# Nanobody design against a DUF493 domain-containing protein

The target is a DUF493 domain-containing protein from Pseudomonadota.

Target sequence: MVGPPSPLSFPTDYPVKVVGRPEDGFRARVHSIVLRHAPALDAERVTERPSANGKYVSISYVLVAESRAQIEALIAELQACDGVMMLL

Starting nanobody, numbered sequentially rather than by an antibody scheme: EVQLVESGGGLVQAGGFLRLSCELRGSTFGLYNFAWFRQAPGKEREFVAGMSRNGESIEFVKGRFTISRDNAKSTVYLQMSSLKPEDTAIYFCARNQGRVLTAIRIAYTYWGRGTQVTVSS

In silico complex, binder last:
């Protein structure tokens, strides 16, 4: 039986981690995208860790997701964002 | 018709090994990123491992589970070692065409039916 994924119960905390190179305005681009989809995001819910050699950065967001459509749109835009290497 | 066909699940003792296979039928394998997710009863489906069409991988079960792909056989594998009762779940194969590899469940648009893995203590 191919079951659908378990439905998310909204609103819910939704963690997203974005890994990429911290060049050419990468941080600002990612932050702008996340804020457009989650404008109530609190700065305390954003953390950043560089890679050991400084070539990559991991930006972690814990946003409040209001709908499945919101998260789908966010992920699609992040996947198209220049400089993004992985979404976790 | 397009199908993702998982196999290789079963009952295994703790500390044991399994290799799961996911074959893509009816479509061009090289176009896709693939991932394994698992779902224990009453829990959300969670990411286990993924591999992009470019060969990049994400593996959440560090040191125990390894993902690989064989383009000639149109198959993605999950090699599971040192299995624990907490690994008991239905394991699902999924694919997408996103530019970057992701662990995010919503990004995966096509899913197999799953294969049961049961690890006894």
């Amino acid at each position: 039986m191919v079951g659908p994924p378990s439905p998310l119960s909204f609103p819910t905390d939704y963690p997203v981690k974005v890994v990429g190179r911290p060049e050419d305005g990468f941080r600002a681009r990612v932050h702008s995208i996340v804020l457009r989809h989650a404008p109530a995001l609190d700065a305390e819910r954003v953390t950043e860790r560089p890679s050991a050699n400084g070539k990559y950065v991991s930006i972690s967001y814990v946003l409040v997701a209001e709908s499945r459509a919101q998260i789908e749109a966010l992920i699609a835009e992040l996947q198209a964002c220049d400089g993004v290497m992985m979404l976790l | 018709e397009v199908q993702l066909v998982e196999s290789g699940g079963g009952l295994v003792q703790a500390g044991g090994f399994l290799r799961l296979s996911c074959e893509l039928r009816g479509s061009t394998f090289g176009l896709y990123n693939f991932a394994w997710f698992r779902q224990a009863p009453g829990k959300e489906r969670e990411f286990v491992a993924g591999m992009s069409r470019n060969g990049e991988s994400i593996e959440f079960v560090k040191g125990r589970f390894t993902i690989s792909r064989d383009n000639a056989k149109s198959t993605v594998y999950l090699q599971m070692s040192s299995l624990k009762p907490e690994d008991t779940a239905i394991y699902f194969c999924a694919r997408n065409q996103g530019r970057v590899l992701t662990a995010i469940r919503i990004a995966y648009t096509y899913w197999g039916r799953g294969t049961q893995v049961t690890v006894s203590s």

All structures and binding changes here are computed predictions, not laboratory measurements.

## Round 1

The binder takes Glu56→Gly in CDR2, and Ile104→Leu and Ile106→Leu in CDR3. Glu56 has no lasting contact, Ile104 rests on target Ile75 and Leu88, and Ile106 on target Arg68, Ile71 and Glu72.

Together, the substitutions are predicted to strengthen binding, and this variant becomes the reference. Leu104 adds target Leu87, while Leu106 trades target Glu72 for Leu8 and Tyr14. Binder Arg45 and Phe60 gain contacts with target Pro4 and Leu88, and binder Arg105 no longer sits near the like-charged target Arg68. Leucine, branching farther from the backbone, may fit this hydrophobic surface better, though no substitution is tested alone.

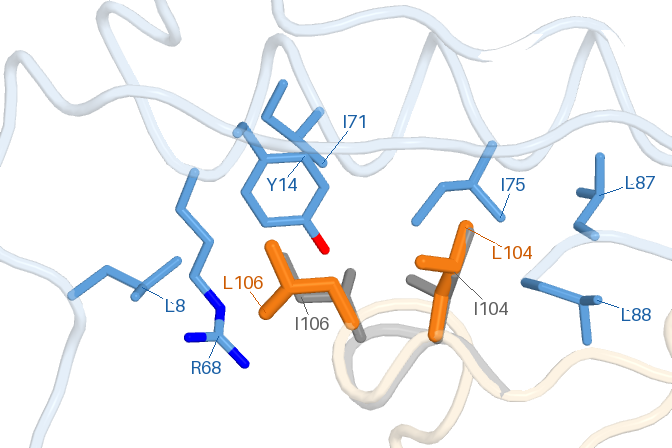
Ile104→Leu and Ile106→Leu near target Leu8, Tyr14, Ile71, Ile75 and Leu87, with old side chains gray, new ones orange and target residues blue. Only one of the repeated predictions is pictured each time, with dashes for its possible hydrogen bonds; only those that persist from model to model count as bonds in the text.

## Round 2

Gly98→Ala and Thr102→Gly both fall in CDR3. Gly98 only grazes target Gln79, while Thr102 lies against target Leu87 and hydrogen-bonds to its backbone.

Engineered into the reference, the pair greatly loosens predicted binding. The variant cannot be placed reliably on the target. Glycine removes the hydroxyl at 102, and alanine may restrict the loop at 98.

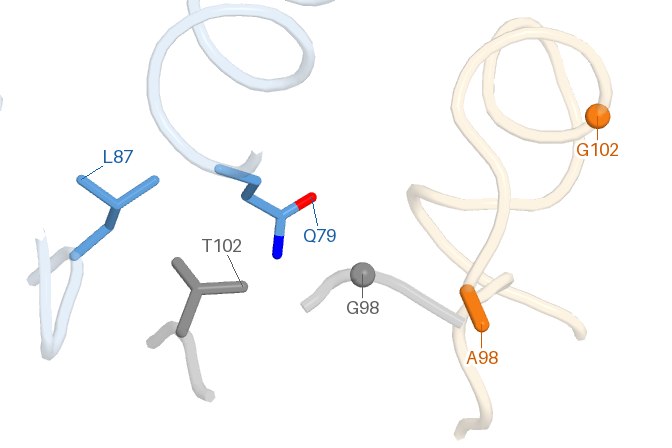
Gly98→Ala and Thr102→Gly near target Gln79 and Leu87, with the variant laid onto the reference pose.

## Round 3

The substitutions are Arg99→Lys and Thr102→Ser. Arg99 hydrogen-bonds to the backbone of target Gln79, Cys81 and Val84, and Thr102 to that of Leu87.

The modelled interface is plausibly less stable, so the reference stands. Ser102 keeps threonine's contacts, but Lys99 merely brushes target Gln79 and Ala80, and binder Ile90 loses target Val2. The likely cost is at 99: lysine keeps the charge but lacks the broad guanidinium group that can bridge backbone carbonyls at a helix end.

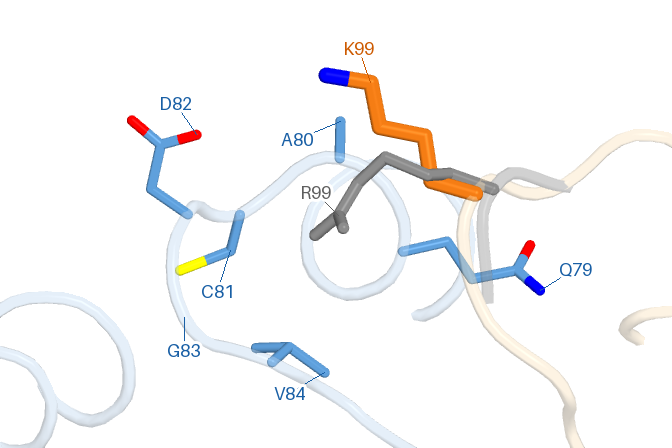
Arg99→Lys beside target Gln79, Ala80, Cys81 and Val84.

## Round 4

Arg99→Thr is paired with Val100→His. Arg99 bonds to the target backbone at Gln79, Cys81 and Val84. Val100 makes a backbone hydrogen bond to target Gln79 and nestles among Gln79, Val84, Met85 and Leu87.

In this variant, predicted recognition of the target is far poorer than in the reference. No credible binding mode emerges. Threonine is probably too short to replace arginine, and histidine may be too large and polar for valine's site.

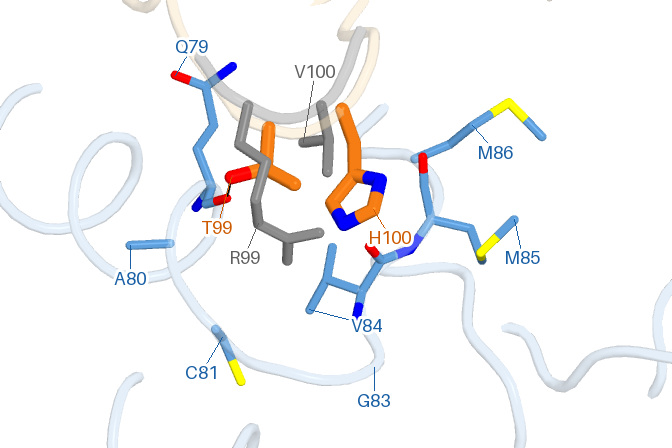
Arg99→Thr and Val100→His near target Gln79, Cys81, Val84 and Met85.

## Round 5

This round makes Ala103→Ile and Leu106→Gly. Ala103 pairs backbones with target Leu87 and touches Leu88, while Leu106 contacts target Leu8, Tyr14, Arg68 and Ile71.

The substitutions sharply weaken predicted binding. The complex has no dependable arrangement. Isoleucine may crowd the strand pairing, while glycine gives up all of leucine's hydrophobic surface.

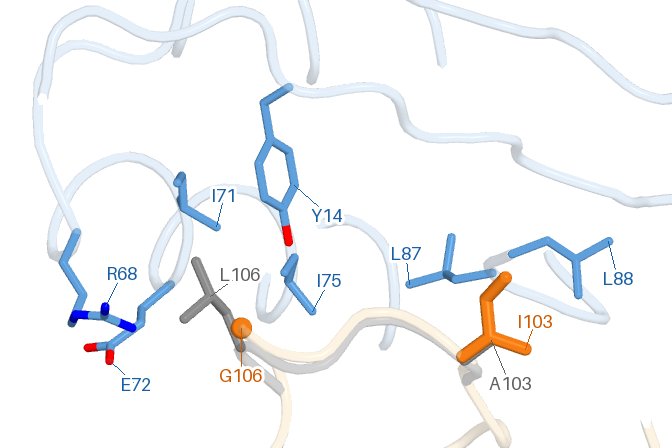
Ala103→Ile and Leu106→Gly near target Tyr14, Arg68, Ile71, Leu87 and Leu88.

## Round 6

Leu101→Asn and Thr102→Asp alter neighbors that both hydrogen-bond to the backbone of target Leu87, with Leu101 doing so through its own backbone.

Introduced into the reference, they are expected to loosen binding greatly. The binder's position becomes uncertain. Both new residues are poor strand formers, and aspartate would put a charge beside target Leu87 without a hydroxyl to donate.

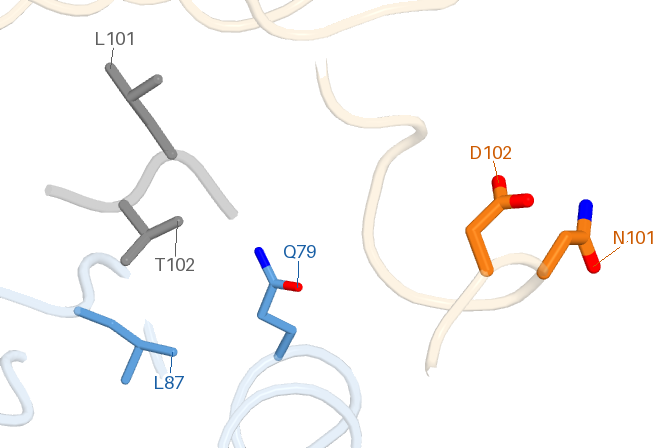
Leu101→Asn and Thr102→Asp near target Gln79 and Leu87, with the variant laid onto the reference pose.

## Round 7

Here the binder takes Val100→Leu and Leu101→Thr. Val100 sits among target Gln79, Val84, Met85 and Leu87, and Leu101 pairs backbones with Leu87.

The predicted interface is plausibly much less stable. No trustworthy placement is found. Valine's site may be too tight for leucine, or position 101 may need a longer nonpolar side chain to support the loop.

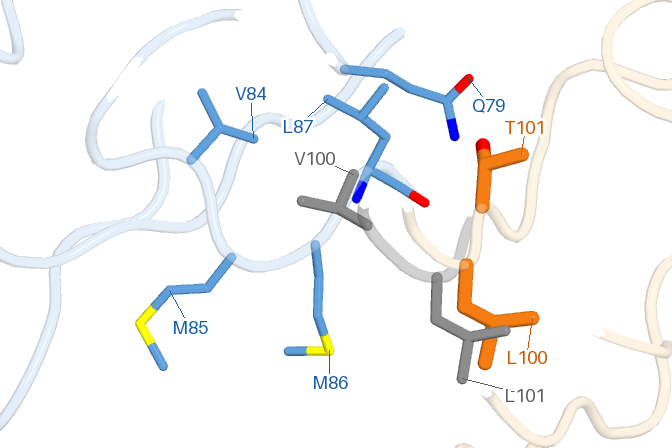
Val100→Leu and Leu101→Thr near target Gln79, Val84, Met85 and Leu87, with the variant laid onto the reference pose.

## Round 8

Arg99→Trp and Leu101→Trp replace residues that hydrogen-bond to the target backbone, Arg99 at Gln79, Cys81 and Val84, and Leu101 at Leu87.

Modelled recognition is much poorer than in the reference. The variant finds no convincing seat on the target. Tryptophan is unlikely to reproduce arginine's bonds, and the bulky rings may distort the loop.

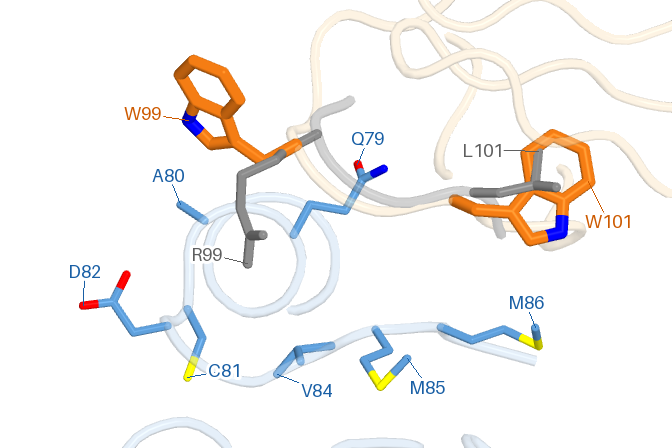
Arg99→Trp and Leu101→Trp near target Gln79, Cys81, Val84 and Met86.

## Round 9

Gly30→Ser in CDR1 accompanies Arg105→Gly in CDR3. Gly30 has no persistent contact, and Arg105 leans on target Pro5.

The pair is predicted to strengthen binding and is carried forward in the new reference. Ser30 makes no lasting contact, and Gly105 only skims target Tyr14. Binder Leu104 gains target Val16, and Trp111 gains target Gly3. Binder Arg45 loses its bond to target Gly3 and its contact with Pro5, and Ile90 loses target Val2. Glycine may let Leu104 settle deeper, although a contribution from Ser30 cannot be excluded.

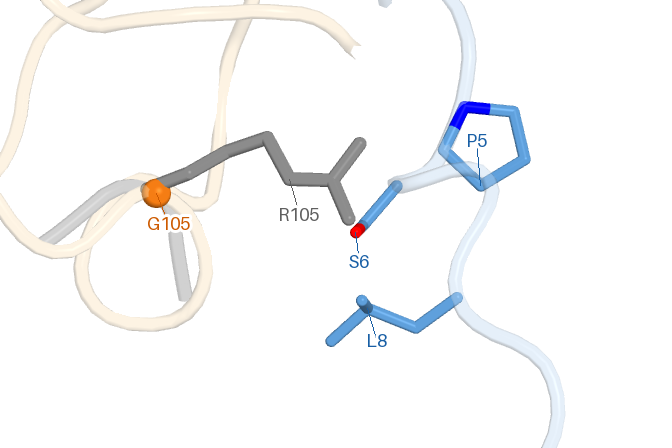
Arg105→Gly near target Pro5, Ser6 and Leu8.

## Round 10

The substitutions are Leu31→Gly in CDR1 and Ser57→Ala in CDR2. Neither original residue consistently touches the target.

Engineered into the reference, they tighten predicted binding, and the variant takes over as reference. Neither new residue makes a lasting contact, but binder Asn96 now hydrogen-bonds to target Gln79. An indirect shift of CDR3 is possible; the contacts do not explain how it would arise.

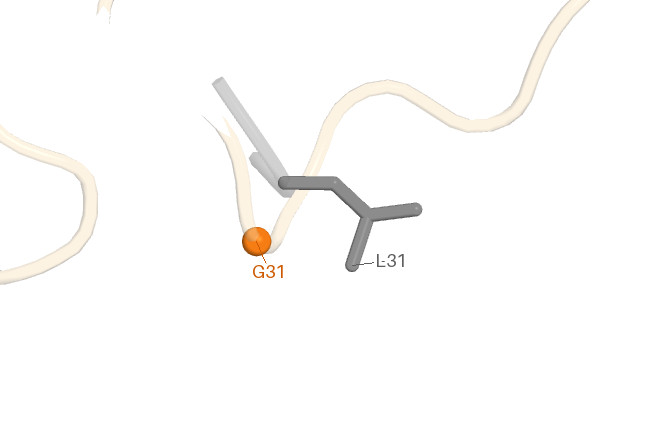
Leu31→Gly, with no target residue close enough to be drawn.

## Round 11

Ala103→Val is combined with Thr109→Val. Ala103 pairs with target Leu87 and touches Leu88, while Thr109 has no regular contact.

The computed interface is plausibly less stable, and the reference is kept. Val103 retains alanine's contacts, but binder Ile58 loses target Leu88, and Leu104 loses target Val16 and Leu87. New bonds from binder Arg45 to the target Pro4 backbone and from Arg99 to target Asp82, a salt bridge, do not compensate. Valine's extra bulk at 103 may displace its neighbors.

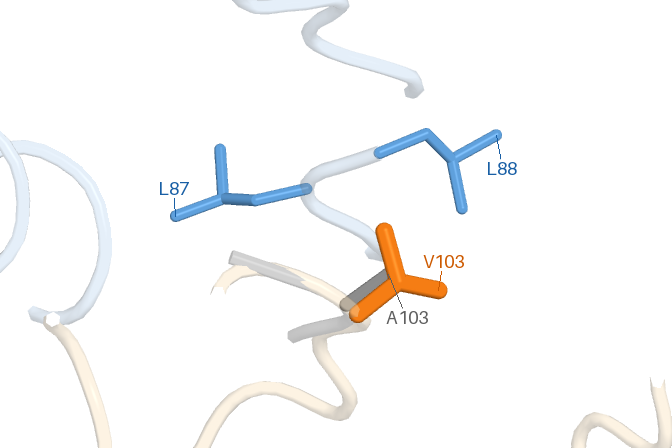
Ala103→Val against target Leu87 and Leu88.

## Round 12

This round joins Asn96→Ser to Ala103→Val. Asn96 hydrogen-bonds to target Gln79, and Ala103 meets target Leu87 and Leu88.

Predicted recognition is poorer than in the reference. The shorter Ser96 hardly reaches target Gln79. Val103 keeps its contacts, but again binder Ile58 loses target Leu88 and Leu104 loses target Leu87. Both the missing hydrogen bond and crowding at 103 may contribute.

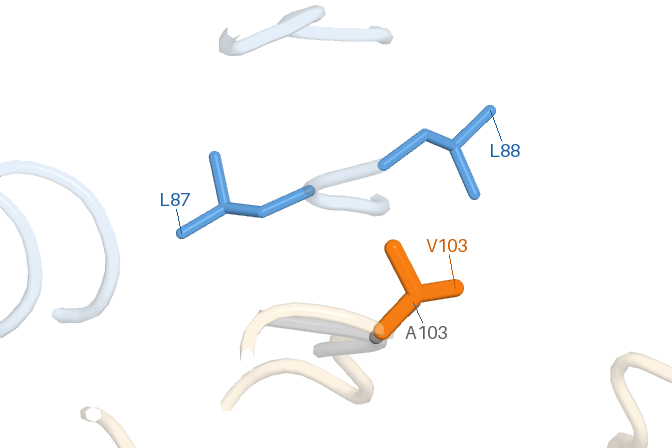
Ala103→Val beside target Leu87 and Leu88.

## Round 13

The binder takes Leu101→Met and Leu106→Tyr. Leu101 pairs backbones with target Leu87, and Leu106 lies against target Leu8, Tyr14, Arg68 and Ile71.

The substitutions leave predicted binding about unchanged, so the reference stays. Both new residues keep the old contacts. Binder Ala107 gains target Ile75, while Ile58 loses target Leu88. Methionine seems a fair stand-in for leucine, and the site at 106 appears roomy enough for a ring.

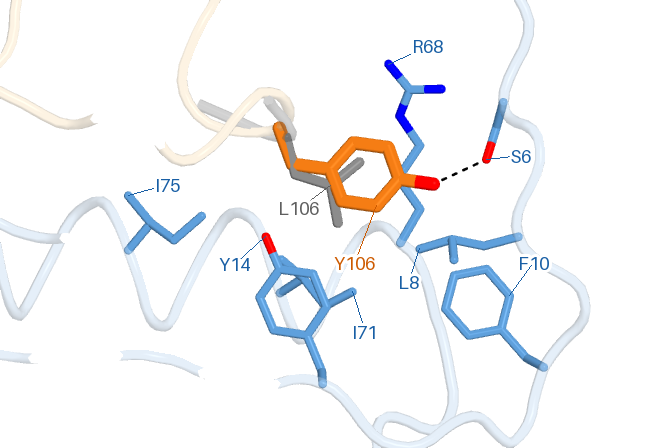
Leu106→Tyr among target Leu8, Phe10, Tyr14, Arg68 and Ile71.

## Round 14

Asn96→Ser comes with Thr102→Pro. Asn96 hydrogen-bonds to target Gln79, and Thr102 to the backbone of target Leu87.

Built into the reference, the pair markedly loosens predicted binding. No reliable complex is modelled. Since the earlier Ser96 variant stays in place, proline is the likelier cause: it has no hydrogen-bond donor and tends to break strands.

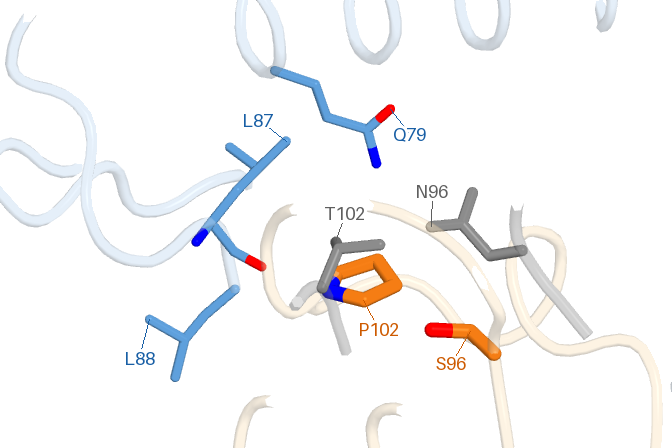
Asn96→Ser and Thr102→Pro near target Gln79, Leu87 and Leu88.

## Round 15

The substitutions are Gln97→Pro, Ala103→Val and Thr109→Val. Of the original residues, only Ala103 steadily engages the target, at Leu87 and Leu88.

The modelled interface is plausibly less stable than the reference's. Pro97 makes no lasting contact, Val109 grazes target Met1 and Val2, and Val103 keeps alanine's contacts. Once more, binder Ile58 loses target Leu88 and Leu104 loses target Leu87. The recurrence points to Val103, although it is never tested alone.

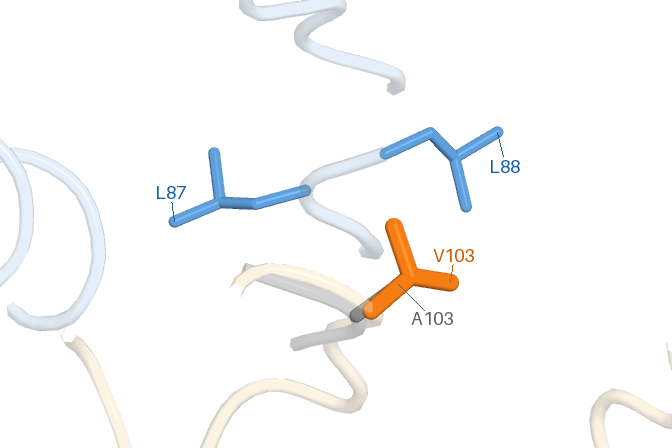
Ala103→Val next to target Leu87 and Leu88.

## Round 16

This round makes Leu101→Asn, Ala103→Gly and Ala107→Leu. Leu101 and Ala103 pair backbones with target Leu87, Ala103 also touches Leu88, and Ala107 lightly meets target Ile75 and Gln79.

Predicted recognition is far poorer than in the reference. The binder docks differently: Asn101 and Gly103 only brush target Gln79 and Ile75, respectively, while Leu107 occupies target Leu8 and Tyr14. Asparagine and glycine probably undermine the strand pairing, and the new leucine may compete for Leu106's site.

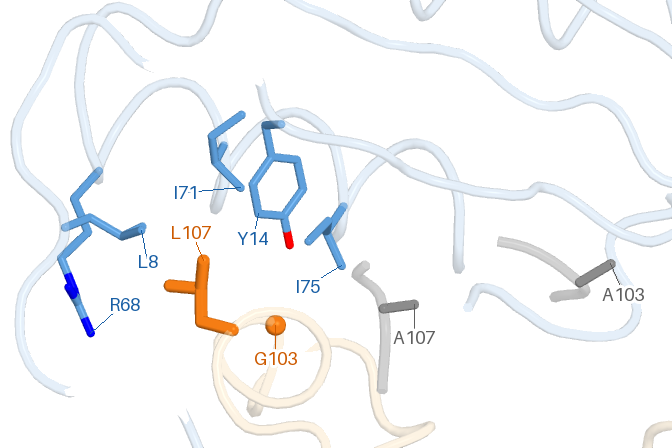
Ala103→Gly and Ala107→Leu near target Leu8, Tyr14 and Ile75, with the old binder laid onto the variant's pose.

## Round 17

Ile58→Met in CDR2 joins Leu101→Phe and Leu106→Lys. Ile58 rests on target Met86 and Leu88, Leu101 pairs with target Leu87, and Leu106 contacts target Leu8, Tyr14, Arg68 and Ile71.

The substitutions greatly weaken predicted binding. Phe101 keeps the backbone pairing, but Met58 holds only target Met86, and binder Leu104 loses target Leu87. Lys106 keeps leucine's contacts while bringing a positive charge close to target Arg68. Repulsion in this largely hydrophobic site is a likely contributor, though it is not isolated.

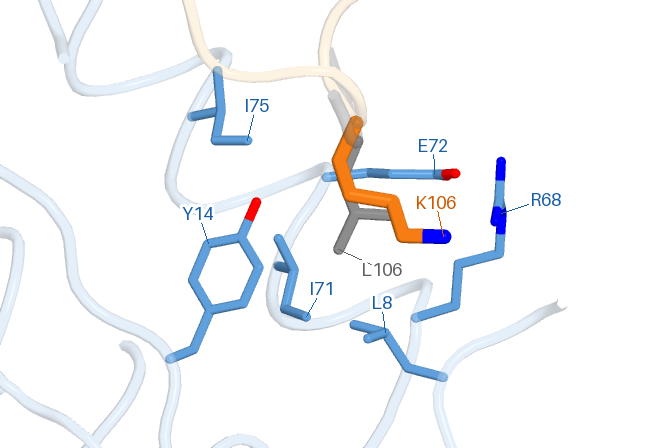
Leu106→Lys among target Leu8, Tyr14, Arg68, Ile71 and Glu72.

## The final design

The best design is that of round 10, with a confidently modelled interface and predicted binding far better than at the start. It carries Gly30→Ser, Leu31→Gly, Glu56→Gly, Ser57→Ala, Ile104→Leu, Arg105→Gly and Ile106→Leu.

Final sequence: EVQLVESGGGLVQAGGFLRLSCELRGSTFSGYNFAWFRQAPGKEREFVAGMSRNGGAIEFVKGRFTISRDNAKSTVYLQMSSLKPEDTAIYFCARNQGRVLTALGLAYTYWGRGTQVTVSS

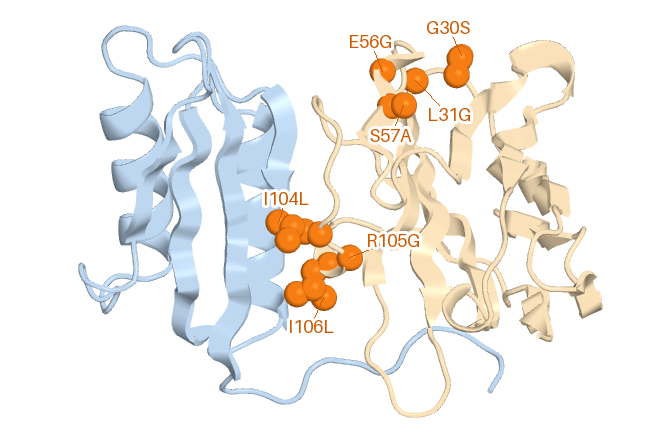
The final complex, with the target pale blue, the binder pale orange and side chains that differ from the start as orange spheres.

## What this target wants from a binder

The predictions favor a CDR3 that pairs with the target strand at Leu87 through the backbones of binder residues 101 and 103. They favor leucine or methionine at 101, a small hydroxyl side chain at 102, and alanine at 103. Just before this stretch, binder Arg99 bonds to the backbone of target Gln79, Cys81 and Val84, compact Val100 fits against target Val84 and Met85, and Asn96 bonds to target Gln79.

Hydrophobic side chains carry the rest. Binder Leu104 covers target Tyr14, Val16, Ile75, Leu87 and Leu88, and Leu106 covers target Leu8, Tyr14, Arg68 and Ile71. Glycine is favored at 105, and tyrosine appears tolerated at 106. Binder Ile58 and Phe60 flank target Leu88, while Arg45 and Trp111 meet target Pro5.

Most substitutions are tested only in combination, but the predictions argue against replacing Arg99, enlarging residues 100 or 103, putting glycine, proline, asparagine or aspartate in the pairing strand, and placing a positive charge near target Arg68.